# An antibody against ribosome hibernation promoting factor

A tyrosine, able both to pack and to hydrogen-bond, marks one end of this site on bacterial ribosome hibernation promoting factor. A helix rich in polar side chains runs from there toward a hydrophobic patch on a strand. The binder is an antibody Fv.

Target: MKFQVIGKNIKLTDAIKGHLDNKINKIFPNADESTGVRISLCVKKNRHIADVTIKTNGVTLHACDETEDLYTSMDGVLKKIEKHLKKHKARAQDLKIKSGFEIKKMSAD

Starting antibody: VH: QVQLVQSGAEVKKPGSSVKVSCKASGYTFTDHAMHWVRQAPGQGLEWIGWIDTEMDYSEYNEKFKGKATITADESTNTAYMELSSLRSEDTAVYYCARDNDGSGLDYWGQGTLVTVSS VL: DIQMTQSPSTLSASVGDRVTITCRSSQSLRSRFGNNRLEWYQQKPGKAPKLLIYKASNLQSGVPARFSGSGSGTEFTLTISSLQPDDFATYYCFQFLSLTGTFGQGTKVEVK

A model of the two together, with the target as the first chain:
Amino acid sequence: MKFQVIGKNIKLTDAIKGHLDNKINKIFPNADESTGVRISLCVKKNRHIADVTIKTNGVTLHACDETEDLYTSMDGVLKKIEKHLKKHKARAQDLKIKSGFEIKKMSAD
Amino acid sequence: QVQLVQSGAEVKKPGSSVKVSCKASGYTFTDHAMHWVRQAPGQGLEWIGWIDTEMDYSEYNEKFKGKATITADESTNTAYMELSSLRSEDTAVYYCARDNDGSGLDYWGQGTLVTVSS
Amino acid sequence: DIQMTQSPSTLSASVGDRVTITCRSSQSLRSRFGNNRLEWYQQKPGKAPKLLIYKASNLQSGVPARFSGSGSGTEFTLTISSLQPDDFATYYCFQFLSLTGTFGQGTKVEVK
Repeated sequence: MKFQVIGKNIKLTDAIKGHLDNKINKIFPNADESTGVRISLCVKKNRHIADVTIKTNGVTLHACDETEDLYTSMDGVLKKIEKHLKKHKARAQDLKIKSGFEIKKMSAD
Repeated sequence: QVQLVQSGAEVKKPGSSVKVSCKASGYTFTDHAMHWVRQAPGQGLEWIGWIDTEMDYSEYNEKFKGKATITADESTNTAYMELSSLRSEDTAVYYCARDNDGSGLDYWGQGTLVTVSS
Repeated sequence: DIQMTQSPSTLSASVGDRVTITCRSSQSLRSRFGNNRLEWYQQKPGKAPKLLIYKASNLQSGVPARFSGSGSGTEFTLTISSLQPDDFATYYCFQFLSLTGTFGQGTKVEVK
């Protein structure tokens, strides 16, 4: 797994990195080098924004979450990614049965 | 000179609560997470939980969820650990320890003995 | 939760001996940021623990060079190359890879 975390107006502490590492490992326990994860964390006043892009098996998934608490935003965005993965897996199987073509889905929120 | 100074020993009855303080000096309080660790007499070290002092976020050992509350007051550079519903098996020395941003718990408080007896 | 198991629980040794303590984790302690999140602590009776090793193999400032750490993933070793009188103590491994930390049960190093 290729894994990158970027911060804007925030210090990326060991605690923040460890939290993300733990949550990502639970979502992708057996990910290989074909999976890429990019996380962007941004703080503007009391707005804590977590943005995640995941590239896996030829698919790109995107989610964003914003709250007044950084850890809540990180947990929220990763929960959205789990939901999108479940939807993507089900849809990809349906399309393989009918036509054998691949559909990429981009999600906000 | 980094220093962590804990509140004094406490004697408590079963069912009561205790709040132990840990006053930090010699460094920027919000740059370092704070951990709480206990040691019952003759026993090993047991991790209770930690707090991100910048973000005011805490996590706990599953055993201590609902029993321990870890907080921090950045205006006084003080971390707190409160235990509720005390039982005799909560008798232990309680330590605070500074996290050096992932490079270990490099400074420890002197320990606070909490004795729970009827 | 990540479980940590130390061996042996007690070790009898003489000054000058090479001492080896093993710590095993129920999960890999390797972070995505390239570090093994394993630390070693020394504790003497009535004293707070003292950090010896962080990130599996980095010697903390002020710790004698006879102490070393090695290992990765799920198996880690603390080695004292030539035991000194000051080294009779209890040793703990500690992980903080995930949301929560875990100490090993400890290894007491005693005079033979």

All structures and binding outcomes here come from computer prediction rather than measurement. Numbering is sequential along each chain. Antibody residues are labeled heavy-chain or light-chain, and all others belong to the target.

## The two ends of the site: Tyr71 and Phe3

My guess is that heavy-chain M55R with S103T greatly strengthens binding. In CDR-H2, methionine packs against Ile10, Leu70 and Tyr71. Arginine gives up Ile10 but hydrogen-bonds to His48, perhaps because it combines a greasy stem with a polar tip. Position 103 in CDR-H3 makes no steady contact with either residue, though its contribution cannot be excluded. Both mutations are kept.

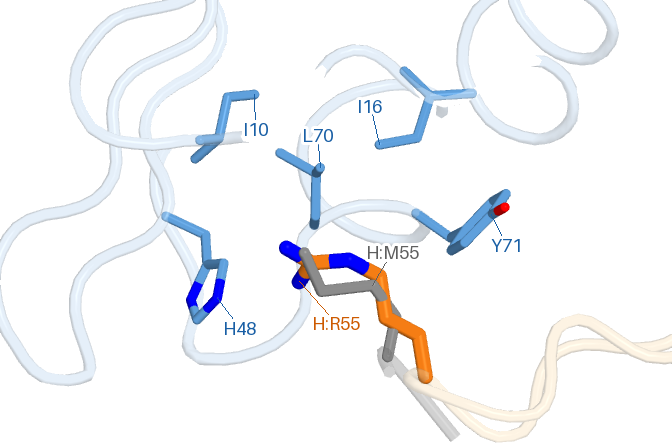
Heavy-chain M55R near His48, Leu70 and Tyr71, with the old side chain gray, the new one orange and target residues blue. The close-ups each come from a single predicted structure, whose polar contacts are dashed; a bond that most other predictions lack is treated as absent in the text.

Judged against the best design so far, the light-chain R32L and N35E mutant has a far looser predicted hold. In CDR-L1, leucine retains arginine's packing on Met1, Phe3 and Asp21, and trades a hydrogen bond to Asn25 for packing on Ile24 and Asn25. Position 35 stays out of contact. Heavy-chain Asp101 gains a salt bridge to Lys11 but loses its bond to the Asp14 backbone, while light-chain Leu99 leaves Gly18. These distant losses may matter.

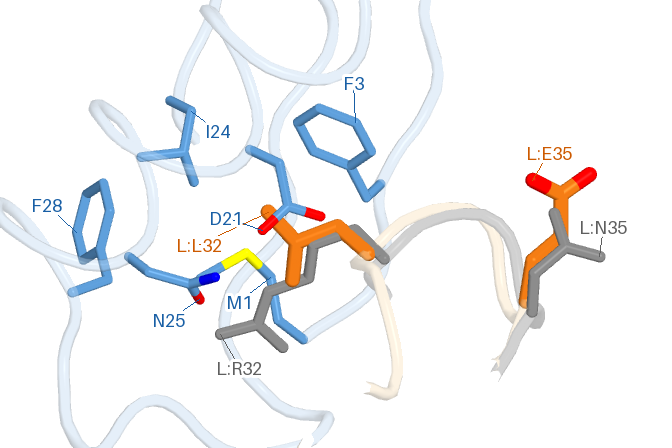
Light-chain R32L and N35E, with Met1, Phe3, Asp21, Ile24 and Asn25.

In the mutant combining heavy-chain G102E and light-chain R32Y, predicted recognition is much poorer. No reliable pose emerges. The heavy-chain glycine just grazes Asp14, so glutamate there could bring repulsion, and a rigid tyrosine may fit poorly beside Phe3.

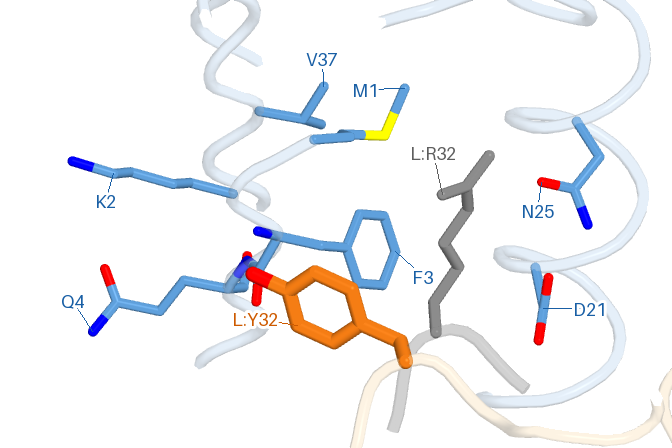
Light-chain R32Y overlaid on the earlier pose, near Met1, Phe3 and Asp21.

Heavy-chain R55L with light-chain S98N severely compromises predicted affinity. The model cannot place the antibody with confidence. Leucine cannot supply arginine's bond to His48, and asparagine enlarges a CDR-L3 serine that rests against Asn22. Either could be responsible.

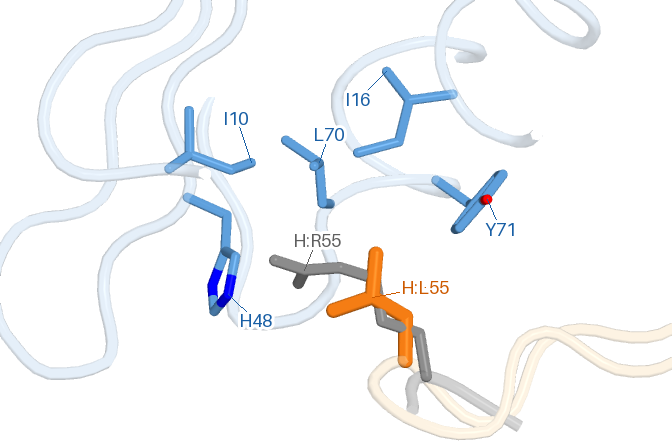
Heavy-chain R55L near His48, Leu70 and Tyr71.

When heavy-chain A33G and light-chain R32L are modeled, the complex is stabilized. Leucine again extends the packing to Ile24 and Asn25 and preserves the backbone bond to Asp21. Heavy-chain Asp101 again reaches Lys11, this time without releasing Asp14. Heavy-chain position 33, in CDR-H1, has no steady contact before or after. The leucine evidently suits this hydrophobic patch only in some combinations. Both mutations are carried forward.

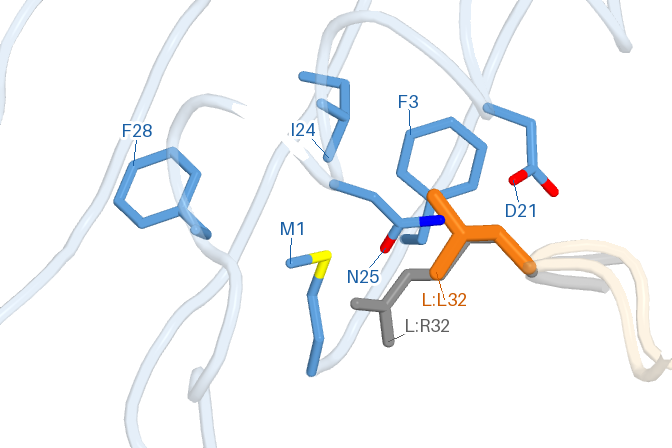
Light-chain R32L among Met1, Phe3, Asp21, Ile24 and Asn25.

On this prediction, light-chain S31N makes binding stronger. Serine and asparagine alike only brush Asp21, and the neighboring light-chain Leu32 loses its packing on Asn25, so the contacts do not explain the gain. The mutation is kept.

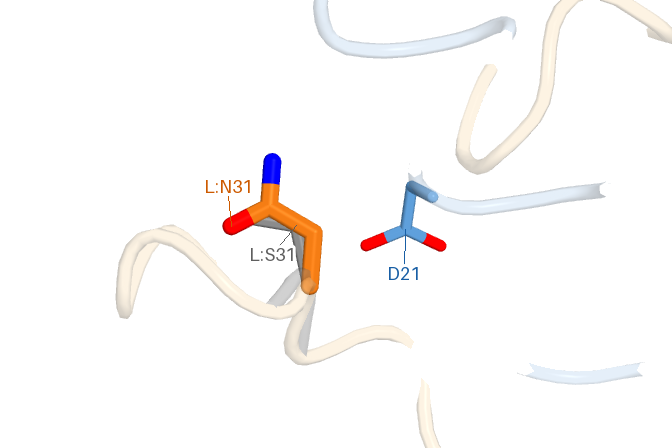
Light-chain S31N beside Asp21.

I expect that heavy-chain R55W with light-chain L32W greatly weakens binding. The binding mode becomes uncertain. Bulky rings replace both the arginine bonded to His48 and the leucine fitted against Phe3 and Ile24, and may crowd either end of the site.

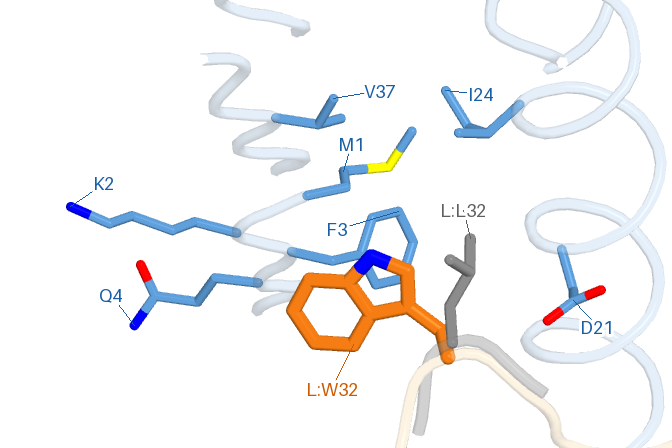
Light-chain L32W overlaid on the earlier pose, near Met1, Phe3 and Ile24.

Compared with the best design so far, the heavy-chain Y57L and light-chain F33Q mutant has a much looser predicted grip. It finds no dependable pose. The tyrosine bonds to His19 and packs on it and Tyr71, while the phenylalanine lies against Phe3, Val5 and Lys17. Losing either broad aromatic surface could be costly.

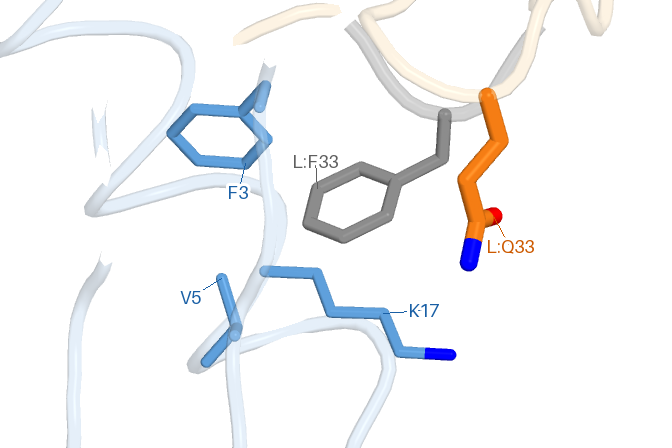
Light-chain F33Q overlaid on the earlier pose, near Phe3, Val5 and Lys17.

## Thr13 and the start of the helix

With heavy-chain D52E and light-chain N31F, predicted recognition is far poorer. The longer acid in CDR-H2 keeps its hydrogen bond to Tyr71 and adds one to Thr13, and phenylalanine packs on Lys17, Gly18 and Asp21. However, heavy-chain Arg55 releases His48 and light-chain Leu32 leaves Ile24. The new contacts may come at the expense of the overall fit.

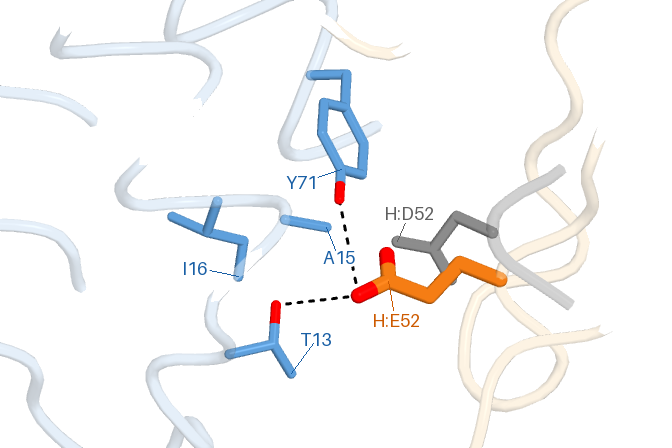
Heavy-chain D52E near Thr13, Ala15 and Tyr71.

Heavy-chain D52P with light-chain N35E boosts predicted affinity. Proline gives up the bond to Tyr71 and merely grazes Ala15, but heavy-chain Glu54 now bonds to Thr13 and packs on Thr13 and Ala15, possibly because proline reshapes the loop. The light-chain glutamate, uninvolved in its earlier setting, forms a salt bridge with Lys17 despite lying near Asp14. These gains seem to outweigh heavy-chain Arg55 leaving His48 and Leu70, and heavy-chain Tyr57 losing its bond to His19. Both mutations are retained.

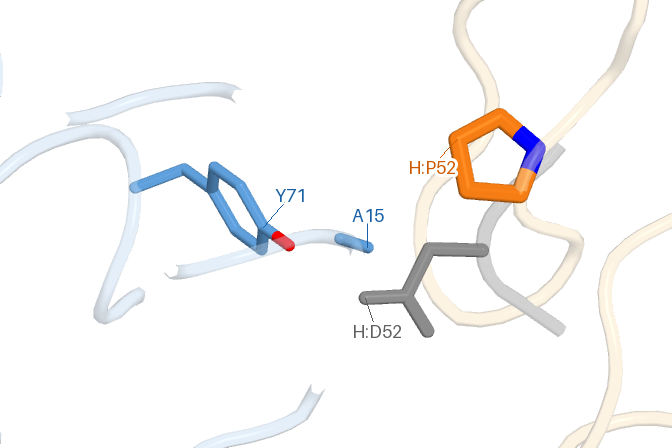
Heavy-chain D52P near Ala15 and Tyr71.

## The helix face and its flanks

When heavy-chain R55L and light-chain S98Y are modeled, the complex is strongly destabilized. No trustworthy pose results. Arginine now bonds to His19 while packing on Tyr71, and leucine has no polar tip to match it. The serine sits against Gly18 and Asp21, where a ring may lack room.

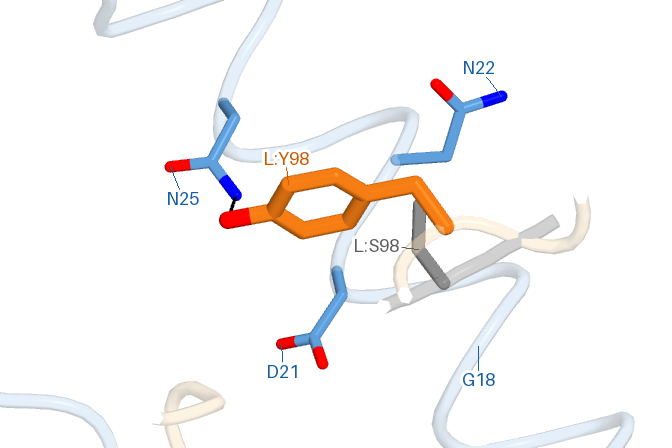
Light-chain S98Y near Gly18, Asp21 and Asn22.

By this prediction, heavy-chain E54D with R55N makes binding much weaker. Aspartate loses all of glutamate's contacts with Thr13, Ala15 and Tyr71. Asparagine loses His19 and hardly reaches Tyr71, and CDR-L3 shifts its contacts along the helix. Both replacements are polar but shorter, which suggests that reach matters here.

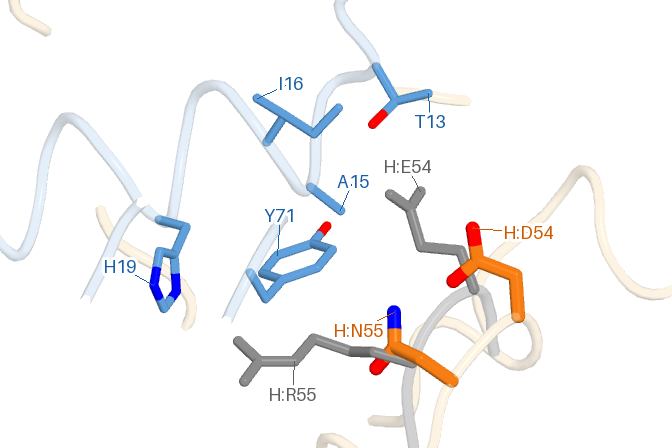
Heavy-chain E54D and R55N near Thr13, His19 and Tyr71.

My guess is that light-chain F33Y with L99W sharply weakens binding. Tyrosine keeps the ring's packing and adds a bond to the Lys17 backbone. Where leucine touches Gly18 and Asn22, tryptophan covers Ala15, Gly18, His19 and Tyr71 and bonds to the Ala15 backbone. Meanwhile heavy-chain Glu54 loses Ala15, heavy-chain Arg55 its bond to His19, and heavy-chain Asp101 its bridge to Lys11. The added bulk may displace the heavy chain.

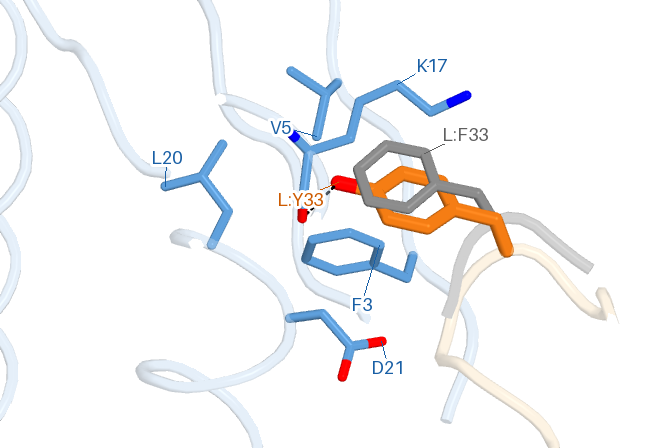
Light-chain F33Y near Phe3, Val5 and Lys17.

Against the best design so far, the heavy-chain R55M and light-chain S98Y mutant has a far looser computed hold. Its pose is unresolved. Methionine is long and flexible but cannot replace arginine's bond to His19. Tyrosine again faces the close approach to Gly18, and may account for much of the loss in both mutants that carry it.

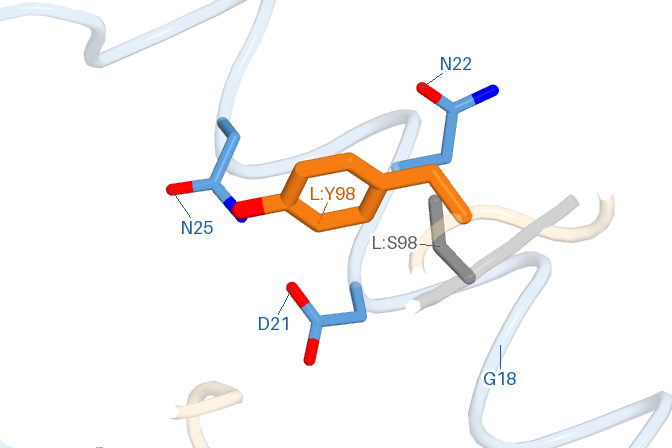
Light-chain S98Y against the helix at Gly18, Asp21 and Asn22.

In the light-chain L99S mutant, predicted recognition is about equal to that of the best design so far. Serine gives up leucine's packing on Gly18 and Asn22, only skimming Gly18 and His19. Light-chain Ser98 exchanges its own packing for a hydrogen bond to Asp21. The leucine thus appears dispensable, but with no clear gain it stays.

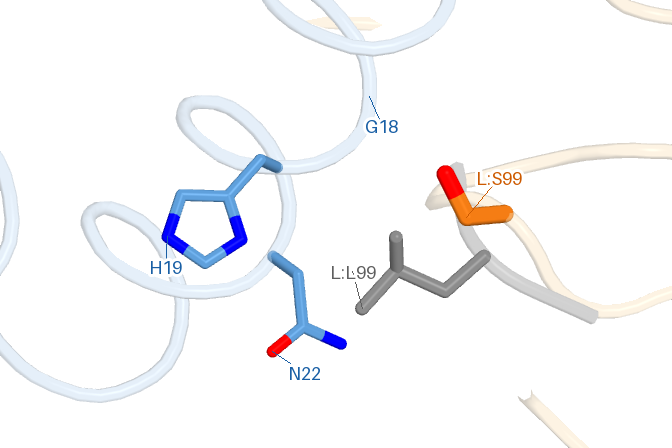
Light-chain L99S near Gly18, His19 and Asn22.

Heavy-chain E54I with light-chain F33L badly compromises predicted affinity. The model settles on no convincing pose. Isoleucine cannot make glutamate's hydrogen bonds to Thr13 and Tyr71, and leucine offers Phe3 and Val5 less surface than phenylalanine does. Their separate effects are unknown.

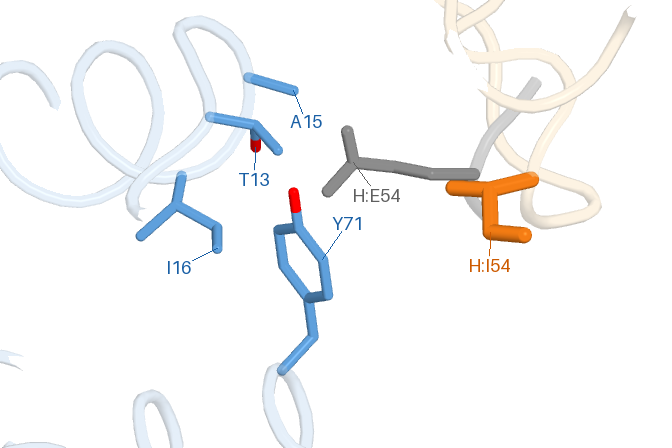
Heavy-chain E54I overlaid on the earlier pose, near Thr13, Ala15 and Tyr71.

## The whole interface

The best design overall carries heavy-chain A33G, D52P, M55R and S103T with light-chain S31N, R32L and N35E. It is predicted to bind far better than the starting antibody, with a confidently modeled interface.

Final antibody: VH: QVQLVQSGAEVKKPGSSVKVSCKASGYTFTDHGMHWVRQAPGQGLEWIGWIPTERDYSEYNEKFKGKATITADESTNTAYMELSSLRSEDTAVYYCARDNDGTGLDYWGQGTLVTVSS VL: DIQMTQSPSTLSASVGDRVTITCRSSQSLRNLFGENRLEWYQQKPGKAPKLLIYKASNLQSGVPARFSGSGSGTEFTLTISSLQPDDFATYYCFQFLSLTGTFGQGTKVEVK

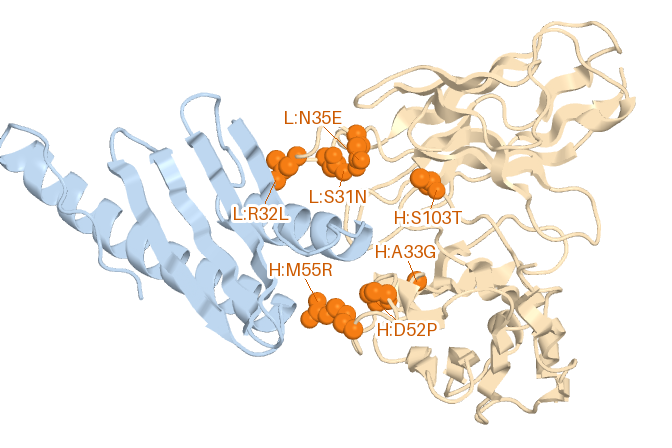
The final complex, with the target pale blue, the antibody pale orange and side chains that differ from the start shown as orange spheres.

At the Tyr71 end, the predictions favor long polar side chains that both pack and hydrogen-bond: heavy-chain Glu54 for Thr13 and Tyr71, and heavy-chain Arg55 for His19 and Tyr71. They accompany proline at heavy-chain position 52, with heavy-chain Trp50 resting on Ala15. At the Phe3 end, they favor the hydrophobic light-chain pair Leu32 and Phe33, with asparagine beside them at position 31. Between the ends, complementary charges pair heavy-chain Asp101 with Lys11, light-chain Arg37 with Asp14, and light-chain Glu35 with Lys17. Light-chain Ser98 appears best left small, while light-chain position 99 accepts leucine or serine.

The predictions disfavor mutants that shorten heavy-chain residues 54 and 55 or strip their polar tips, replace light-chain Phe33, or put large rings at light-chain positions 31, 32, 98 or 99. These warnings rest on paired mutations, so they are less certain for any single position. Extra local contacts do not assure better predicted binding when others are lost across the site.